Minibinder mutants against a Bdellovibrio CPXCG motif-containing cysteine-rich protein

The binder covered a largely acidic surface of the CPXCG motif-containing cysteine-rich protein from Bdellovibrio. A central strand and the C-terminal stretch of this target offered backbone edges for hydrogen bonding, with hydrophobic side chains set among aspartates and glutamates. The starting design, a 94-residue minibinder, paired its second strand with the central strand and its third with the C-terminal stretch. All structures and outcomes here were computed, and none was tested experimentally.

Target sequence: MDYKVICPHCREKFAMTLYHEDGDDQEFIYDCEVCCHPIAIQAHWDQEHRRFSLNVGRGDGYDEMPI

Starting binder sequence: GLSRRYRYLYVRLRRGRYVVTINAAGNRVRLPPLEGLYIVDVLVIRAERPLPVHSLREVERARRAGYDFIYREFRVSSLEEAKEAVRRVVREAQ

Structure prediction before any mutation:
């Protein structure tokens, strides 16, 4: 199922596909493809509505390492 | 190094039904605090175009489509162990 996400830094919209079989509680941490600032997304399965409820926040505060 | 235009790093941290998926579009990755035992999946994919892959199902489709990738699984109990797992796979993918 596709979900619309608004980057909290640059306000650009993007879609992401979530799958319930990957877990009831999912978190996503990545850099926005437009502004390159970190985004944190928390997805919680809503059984009543059979969809995820998303919370989108700034991804600051995570431990950062070079690759 | 990688001969493809794009390199994608995915780190998945699992503990029971809690899953954190982390991707990196540059030369840095951000890891959440870790307490307790986790399973860490580290995957590097080389691609000629952007791959907005956010789940293992999408990773499996990329594998079946013949993308060049490296996948390893680790058991970790600290942030430092998770970092070392990521470093190991990234080094292998170079």
């Amino acid at each position: 199922m596709d979900y619309k996400v608004i980057c909290p830094h640059c306000r650009e919209k993007f879609a992401m596909t979530l799958y319930h079989e990957d877990g009831d509680d999912q978190e996503f941490i990545y850099d926005c493809e437009v502004c390159c600032h970190p985004i944190a997304i928390q997805a919680h399965w809503d059984q009543e509505h059979r969809r995820f409820s998303l919370n989108v926040g700034r991804g600051d505060g995570y431990d950062e390492m070079p690759i | 190094g990688l001969s493809r235009r794009y390199r994608y790093l995915y780190v998945r941290l699992r503990r029971g039904r809690y899953v954190v998926t982390i991707n990196a579009a540059g030369n840095r990755v951000r890891l959440p605090p870790l307490e307790g035992l986790y399973i860490v999946d580290v995957l590097v994919i080389r691609a000629e175009r952007p791959l907005p892959v956010h789940s293992l199902r999408e990773v499996e489709r990329a594998r079946r489509a013949g993308y060049d990738f490296i996948y390893r699984e680790f058991r970790v109990s600290s942030l430092e162990e998770a970092k070392e797992a990521v470093r190991r796979v990234v080094r292998e993918a170079q």

Introducing leucine 9 to arginine, arginine 28 to methionine and glutamate 58 to methionine into the binder decreased its predicted affinity. Leu9 had rested against target Ile67 and Arg28 had formed a salt bridge with target Glu64, while Glu58 only grazed target Thr17. The mutant could not be placed reliably on the target. Charging a hydrophobic contact or removing the salt bridge could each have been responsible. The starting design remained the current lead.

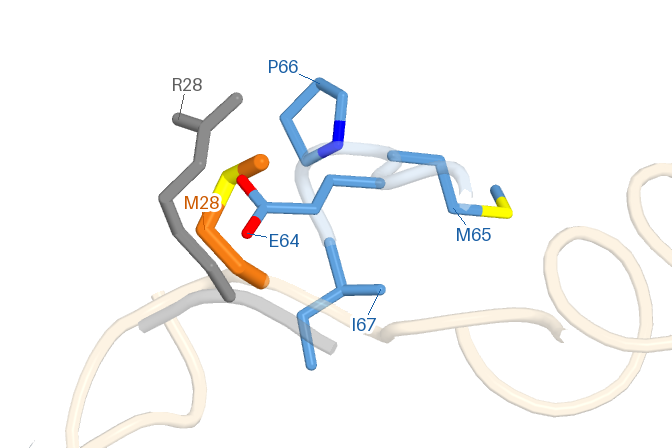
Arginine 28 to methionine near target Glu64 and Met65, with the old side chain gray, the new one orange and target residues blue. Each close-up shows one of several predicted models, with close polar atoms joined by dashes; some don't hold up in repeat predictions, and the text doesn't count them.

The valine 19 to threonine mutant was classed as affinity-enhancing in the prediction. Thr19, on the binder's second strand, kept valine's backbone hydrogen bonds to target Asp25 and Glu27 and added a hydrogen bond to the backbone of target Asp22. Binder Arg17 also gained one to target His20. Threonine has nearly the shape of valine, so it probably supplied a useful hydroxyl without disturbing the strand. This became the current lead.

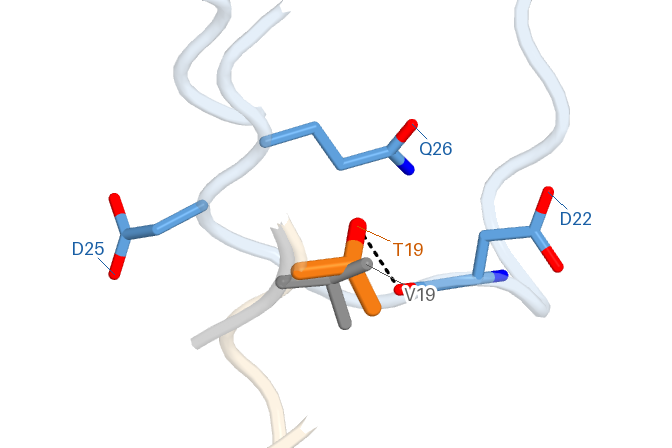
Valine 19 to threonine, with target Asp22, Asp25 and Gln26.

With threonine 21 to serine in the binder, the complex was predicted to be more stable. Both residues paired through the backbone with target Glu27 and Ile29 and lay against target Phe28, so the contacts did not explain the benefit of losing a methyl group. The mutation was carried forward.

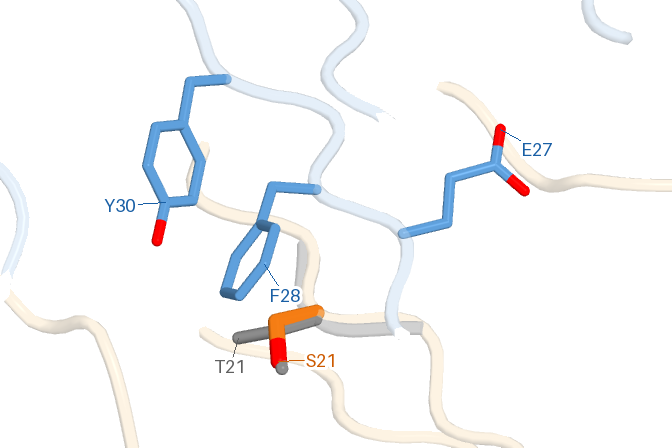
Threonine 21 to serine, with target Glu27, Phe28 and Tyr30.

Against the current lead, alanine 24 to lysine, valine 29 to alanine and arginine 30 to histidine were predicted to make a far poorer binder. On the third strand, Val29 had packed against target Met65 and Ile67, and Arg30 had formed salt bridges with target Asp31 and Glu64. Ala24 had little contact. No dependable complex emerged, possibly because the shorter side chains weakened that strand's hold, though no single mutation could be blamed. All were dropped.

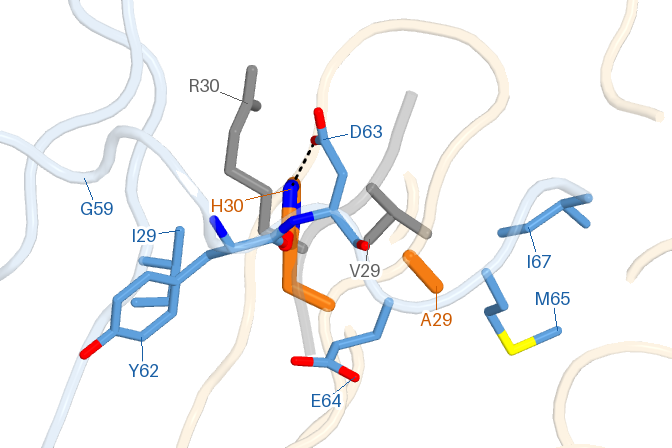
Arginine 30 to histidine and valine 29 to alanine, with target Ile29, Glu64, Met65 and Ile67.

With leucine 9 to tryptophan, affinity was expected to fall sharply. This first-strand position still touched target Ile67, but contacts shifted elsewhere. Binder His54 exchanged target Tyr30 for Phe28 and the Thr17 backbone, and binder Arg57 lost its packing against target Glu21 and its salt bridge to Asp22. The bulky ring may have altered how the binder sat. Leucine was retained.

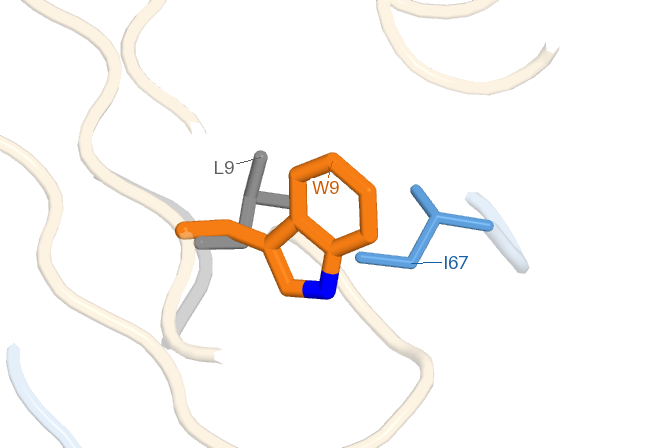
Leucine 9 to tryptophan beside target Ile67.

Introducing serine 21 to alanine, arginine 30 to tyrosine and arginine 87 to alanine greatly decreased predicted affinity. Ser21 had lain against target Phe28, Arg30 had paired with target Asp31 and Glu64, and Arg87 had touched target Met65. The mutant's placement was uncertain. Loss of the Arg30 charge was a plausible cause but could not be separated from the other changes, and the current lead stood.

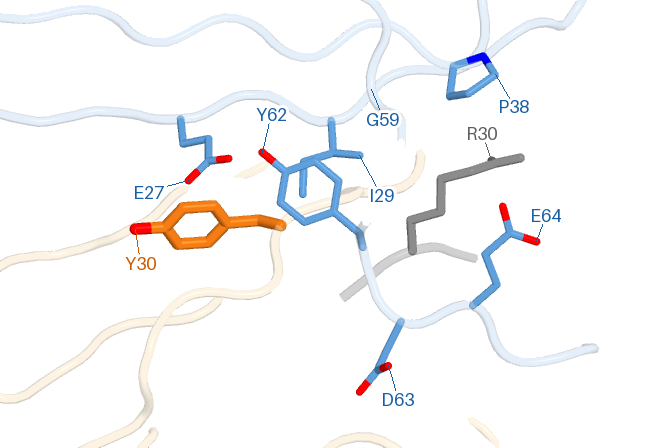
Arginine 30 to tyrosine, laid onto the earlier design's pose, with target Ile29, Pro38 and Glu64.

The mutant combining asparagine 27 to valine, arginine 30 to asparagine and lysine 83 to isoleucine was computed to be strongly affinity-reducing. Asn27, in a loop, had made a backbone hydrogen bond to target Ile67, and Lys83, on the second helix, had leaned on target Met65. No reliable binding arrangement was found. Removing positive charge beside an acidic surface, including the Arg30 salt bridges, may have contributed. None was kept.

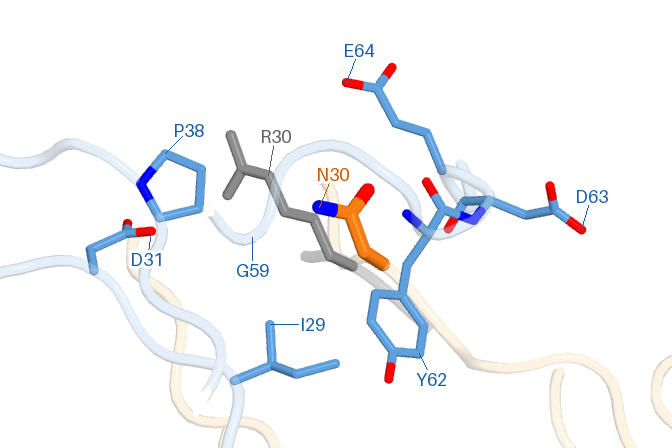
Arginine 30 to asparagine, with target Asp31, Pro38 and Glu64.

Once the binder acquired tyrosine 18 to arginine, alanine 25 to proline and valine 40 to alanine, the modelled complex was more stable. Tyr18 had packed against target Asp25 and hydrogen-bonded to Glu27, whereas Arg18 kept the packing and formed salt bridges with both. Binder position 25 only brushed target Asp31 before and after, and position 40 had no lasting contact. Elsewhere, binder Arg28 gained packing against target Glu64, and binder Arg17 lost it against target Gly23. Charge pairing at Arg18 was the likeliest explanation, though it was not tested alone. All three mutations entered the current lead.

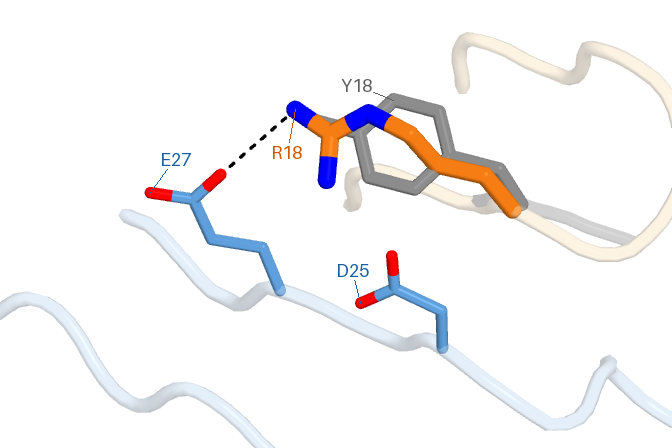
Tyrosine 18 to arginine, with target Asp25 and Glu27.

Against this lead, leucine 9 to tryptophan was predicted to give a much poorer binder. Contact with target Ile67 persisted and new packing appeared, including binder Leu31 against target Met65. However, binder Arg57 again lost its contacts with target Glu21 and Asp22, and binder Arg87 slipped off target Met65. The added contacts apparently did not offset the cost of fitting the ring, and Leu9 stayed.

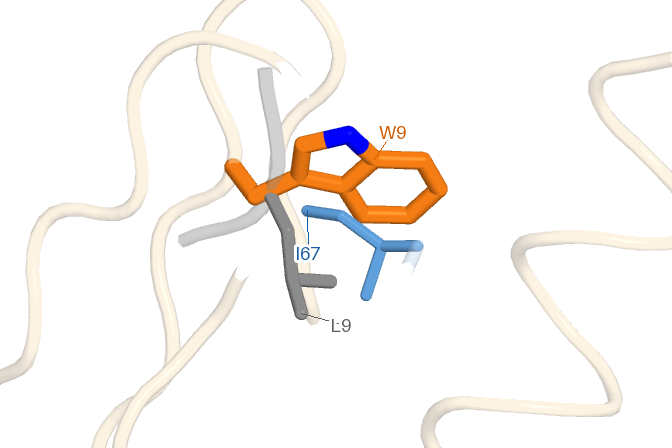
Leucine 9 to tryptophan, with target Ile67.

In the case of arginine 87 to valine, affinity was expected to stay about the same. Arginine had reached from the second helix to pack against target Met65, while valine only skimmed Met65 and Ile67. Binder Pro33 gained contact with target Tyr62. The arginine's packing seemed dispensable or compensated, and the current lead was unchanged.

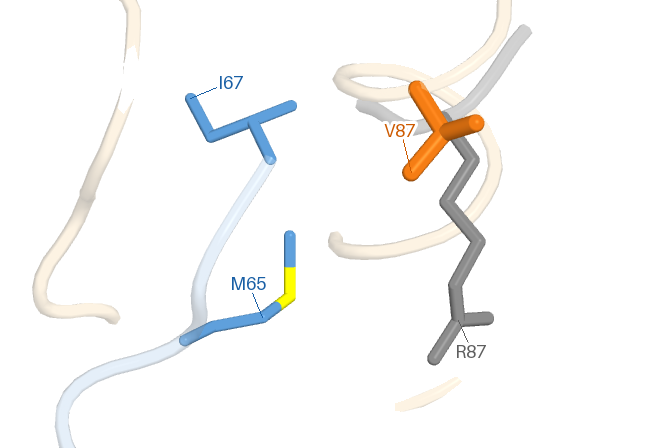
Arginine 87 to valine, with target Met65 and Ile67.

Introducing arginine 30 to phenylalanine greatly lowered predicted affinity. Arg30 had packed against target Pro38 and Glu64 and formed a salt bridge with the latter, and without it the binder had no well-defined position on the target. This mutant isolated position 30 and suggested a need for a long, positive side chain, consistent with the earlier histidine, tyrosine and asparagine mutants. Arginine was kept.

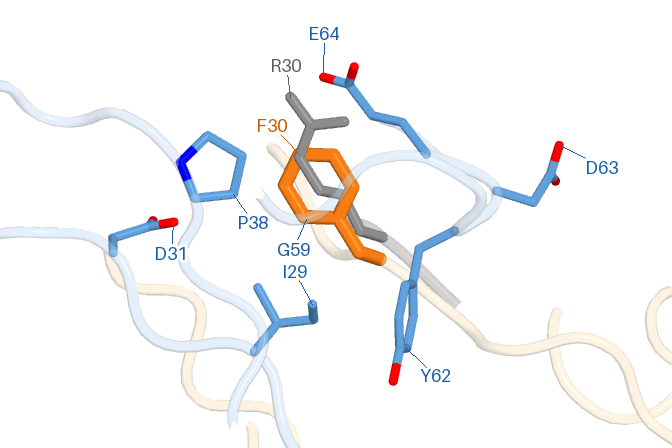
Arginine 30 to phenylalanine, with target Asp31, Pro38 and Glu64.

The proline 32 to asparagine mutant was classed as strongly affinity-reducing in the prediction. Pro32, in the loop after the third strand, had nestled against target Ile29 and Tyr62, linking the two target segments. The mutant gave no trustworthy complex. A flexible, polar residue probably supplied neither that packing nor proline's restraint on the loop, and the mutation was discarded.

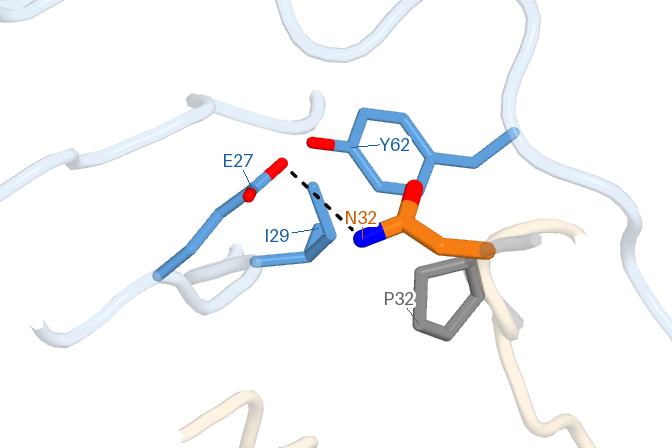
Proline 32 to asparagine, with target Glu27, Ile29 and Tyr62.

With alanine 24 to glycine in the binder, the complex was predicted to be far less stable. Ala24 had only grazed target Ile67 and glycine made no steady contact, a difference too small to explain the result. Glycine's flexibility may have loosened the second strand. Alanine remained.

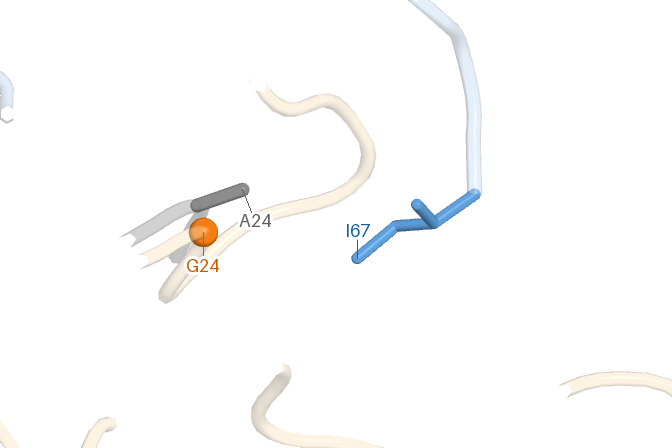
Alanine 24 to glycine, with target Ile67.

Relative to the current lead, proline 52 to tyrosine was predicted to make a better binder. Pro52, in a loop, had touched target Glu33. Tyrosine kept that contact and also reached target Tyr30, while binder His54 gained packing against target Met16. The larger aromatic side chain probably covered more of the target's surface. This became the current lead.

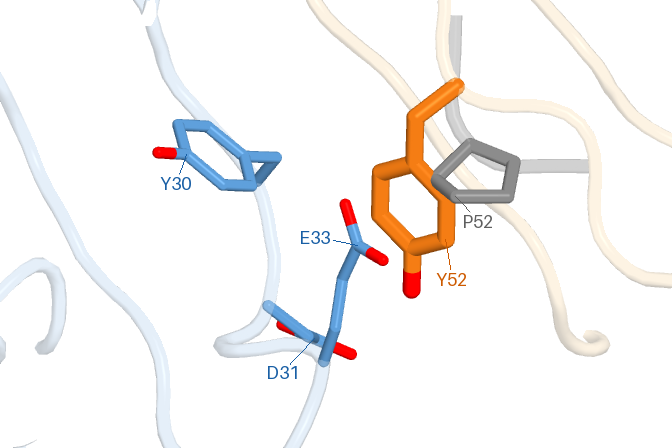
Proline 52 to tyrosine, with target Tyr30, Asp31 and Glu33.

With leucine 9 to tryptophan on this background, affinity was expected to drop steeply. Tryptophan still met target Ile67, but binder His54 lost its packing against target Met16. The recurring penalty on different backgrounds suggested a poor fit for the large ring itself, and it was not adopted.

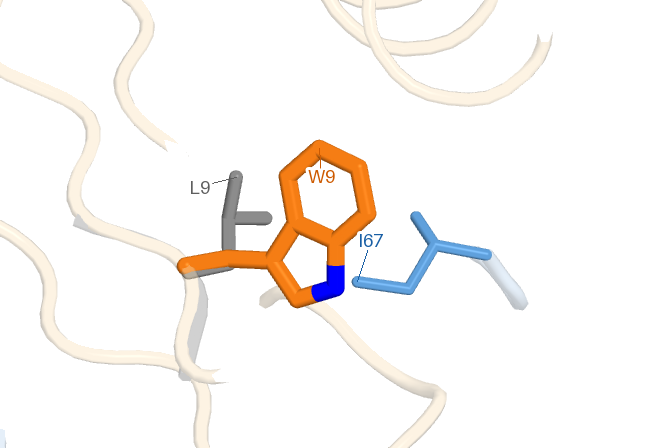
Leucine 9 to tryptophan next to target Ile67.

Introducing leucine 9 to glutamine, asparagine 23 to arginine and arginine 30 to histidine greatly decreased computed affinity. Leu9 had covered target Ile67, Asn23 had paired with the backbone of target Ile29 and touched Tyr30, and Arg30 had bridged to target Asp31 and Glu64. The mutant could not be positioned with confidence. Losing Arg30 may have been enough, although the effects were not separated. The current lead stood.

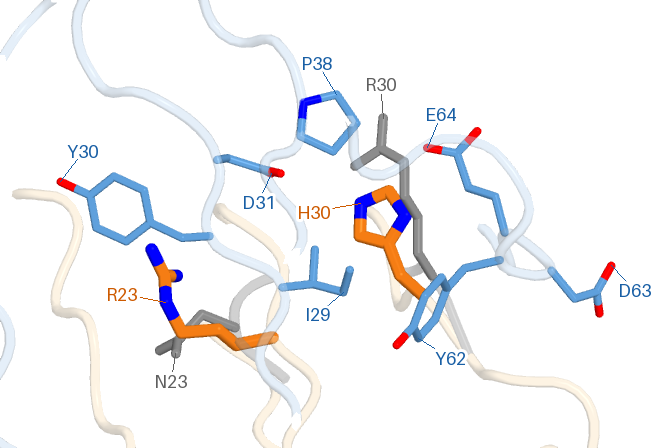
Arginine 30 to histidine and asparagine 23 to arginine, with target Ile29, Tyr30, Asp31 and Glu64.

The leucine 31 to proline mutant was predicted to be strongly affinity-reducing. Leu31 had joined the third strand to target Asp63 through a backbone hydrogen bond, and the mutant had no reliable bound arrangement. Proline lacks an amide hydrogen and fits strands poorly, so it probably disrupted the pairing. It was not carried forward.

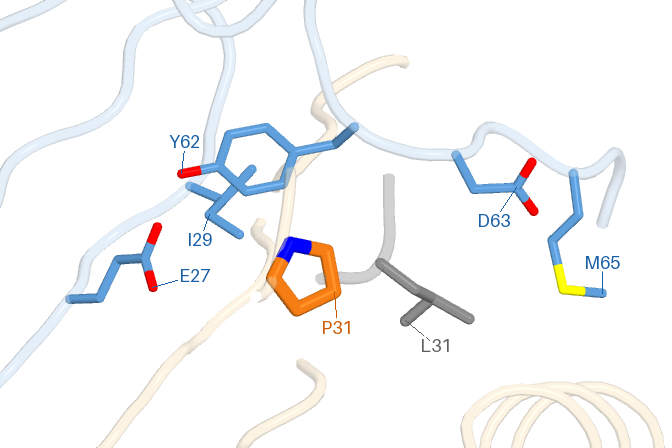
Leucine 31 to proline, laid onto the earlier design's pose, with target Tyr62, Asp63 and Met65.

The best design overall carried tyrosine 18 to arginine, valine 19 to threonine, threonine 21 to serine, alanine 25 to proline, valine 40 to alanine and proline 52 to tyrosine. It was predicted to be a far better binder than the start, with a confidently modelled interface.

Final binder sequence: GLSRRYRYLYVRLRRGRRTVSINAPGNRVRLPPLEGLYIADVLVIRAERPLYVHSLREVERARRAGYDFIYREFRVSSLEEAKEAVRRVVREAQ

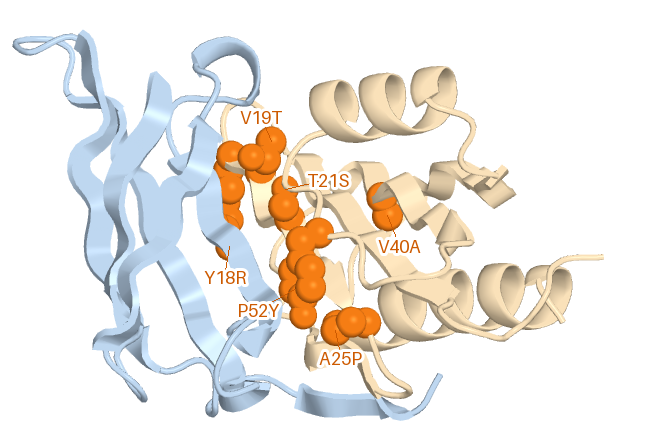
The whole final complex, with the target pale blue, the binder pale orange and side chains that differ from the start as orange spheres.

The predictions favored a binder that kept both backbone pairings, with binder residues 17 to 23 along target Asp24 to Ile29 and binder residues 27 to 31 along target Ile67 to Asp63. They favored positive side chains facing the target's acids, most clearly Arg30 by target Asp31 and Glu64, and probably Arg18 by target Glu27. Small hydroxyl-bearing residues suited the second strand, as threonine at 19 and serine at 21. The favored packing placed Leu9 on target Ile67, Val29 on target Met65 and Ile67, Pro32 on target Ile29 and Tyr62, and Tyr52 on target Tyr30 and Glu33, while position 87 tolerated valine. The predictions argued against replacing binder Arg30, and against tryptophan at 9, glycine at 24, proline at 31 and asparagine at 32.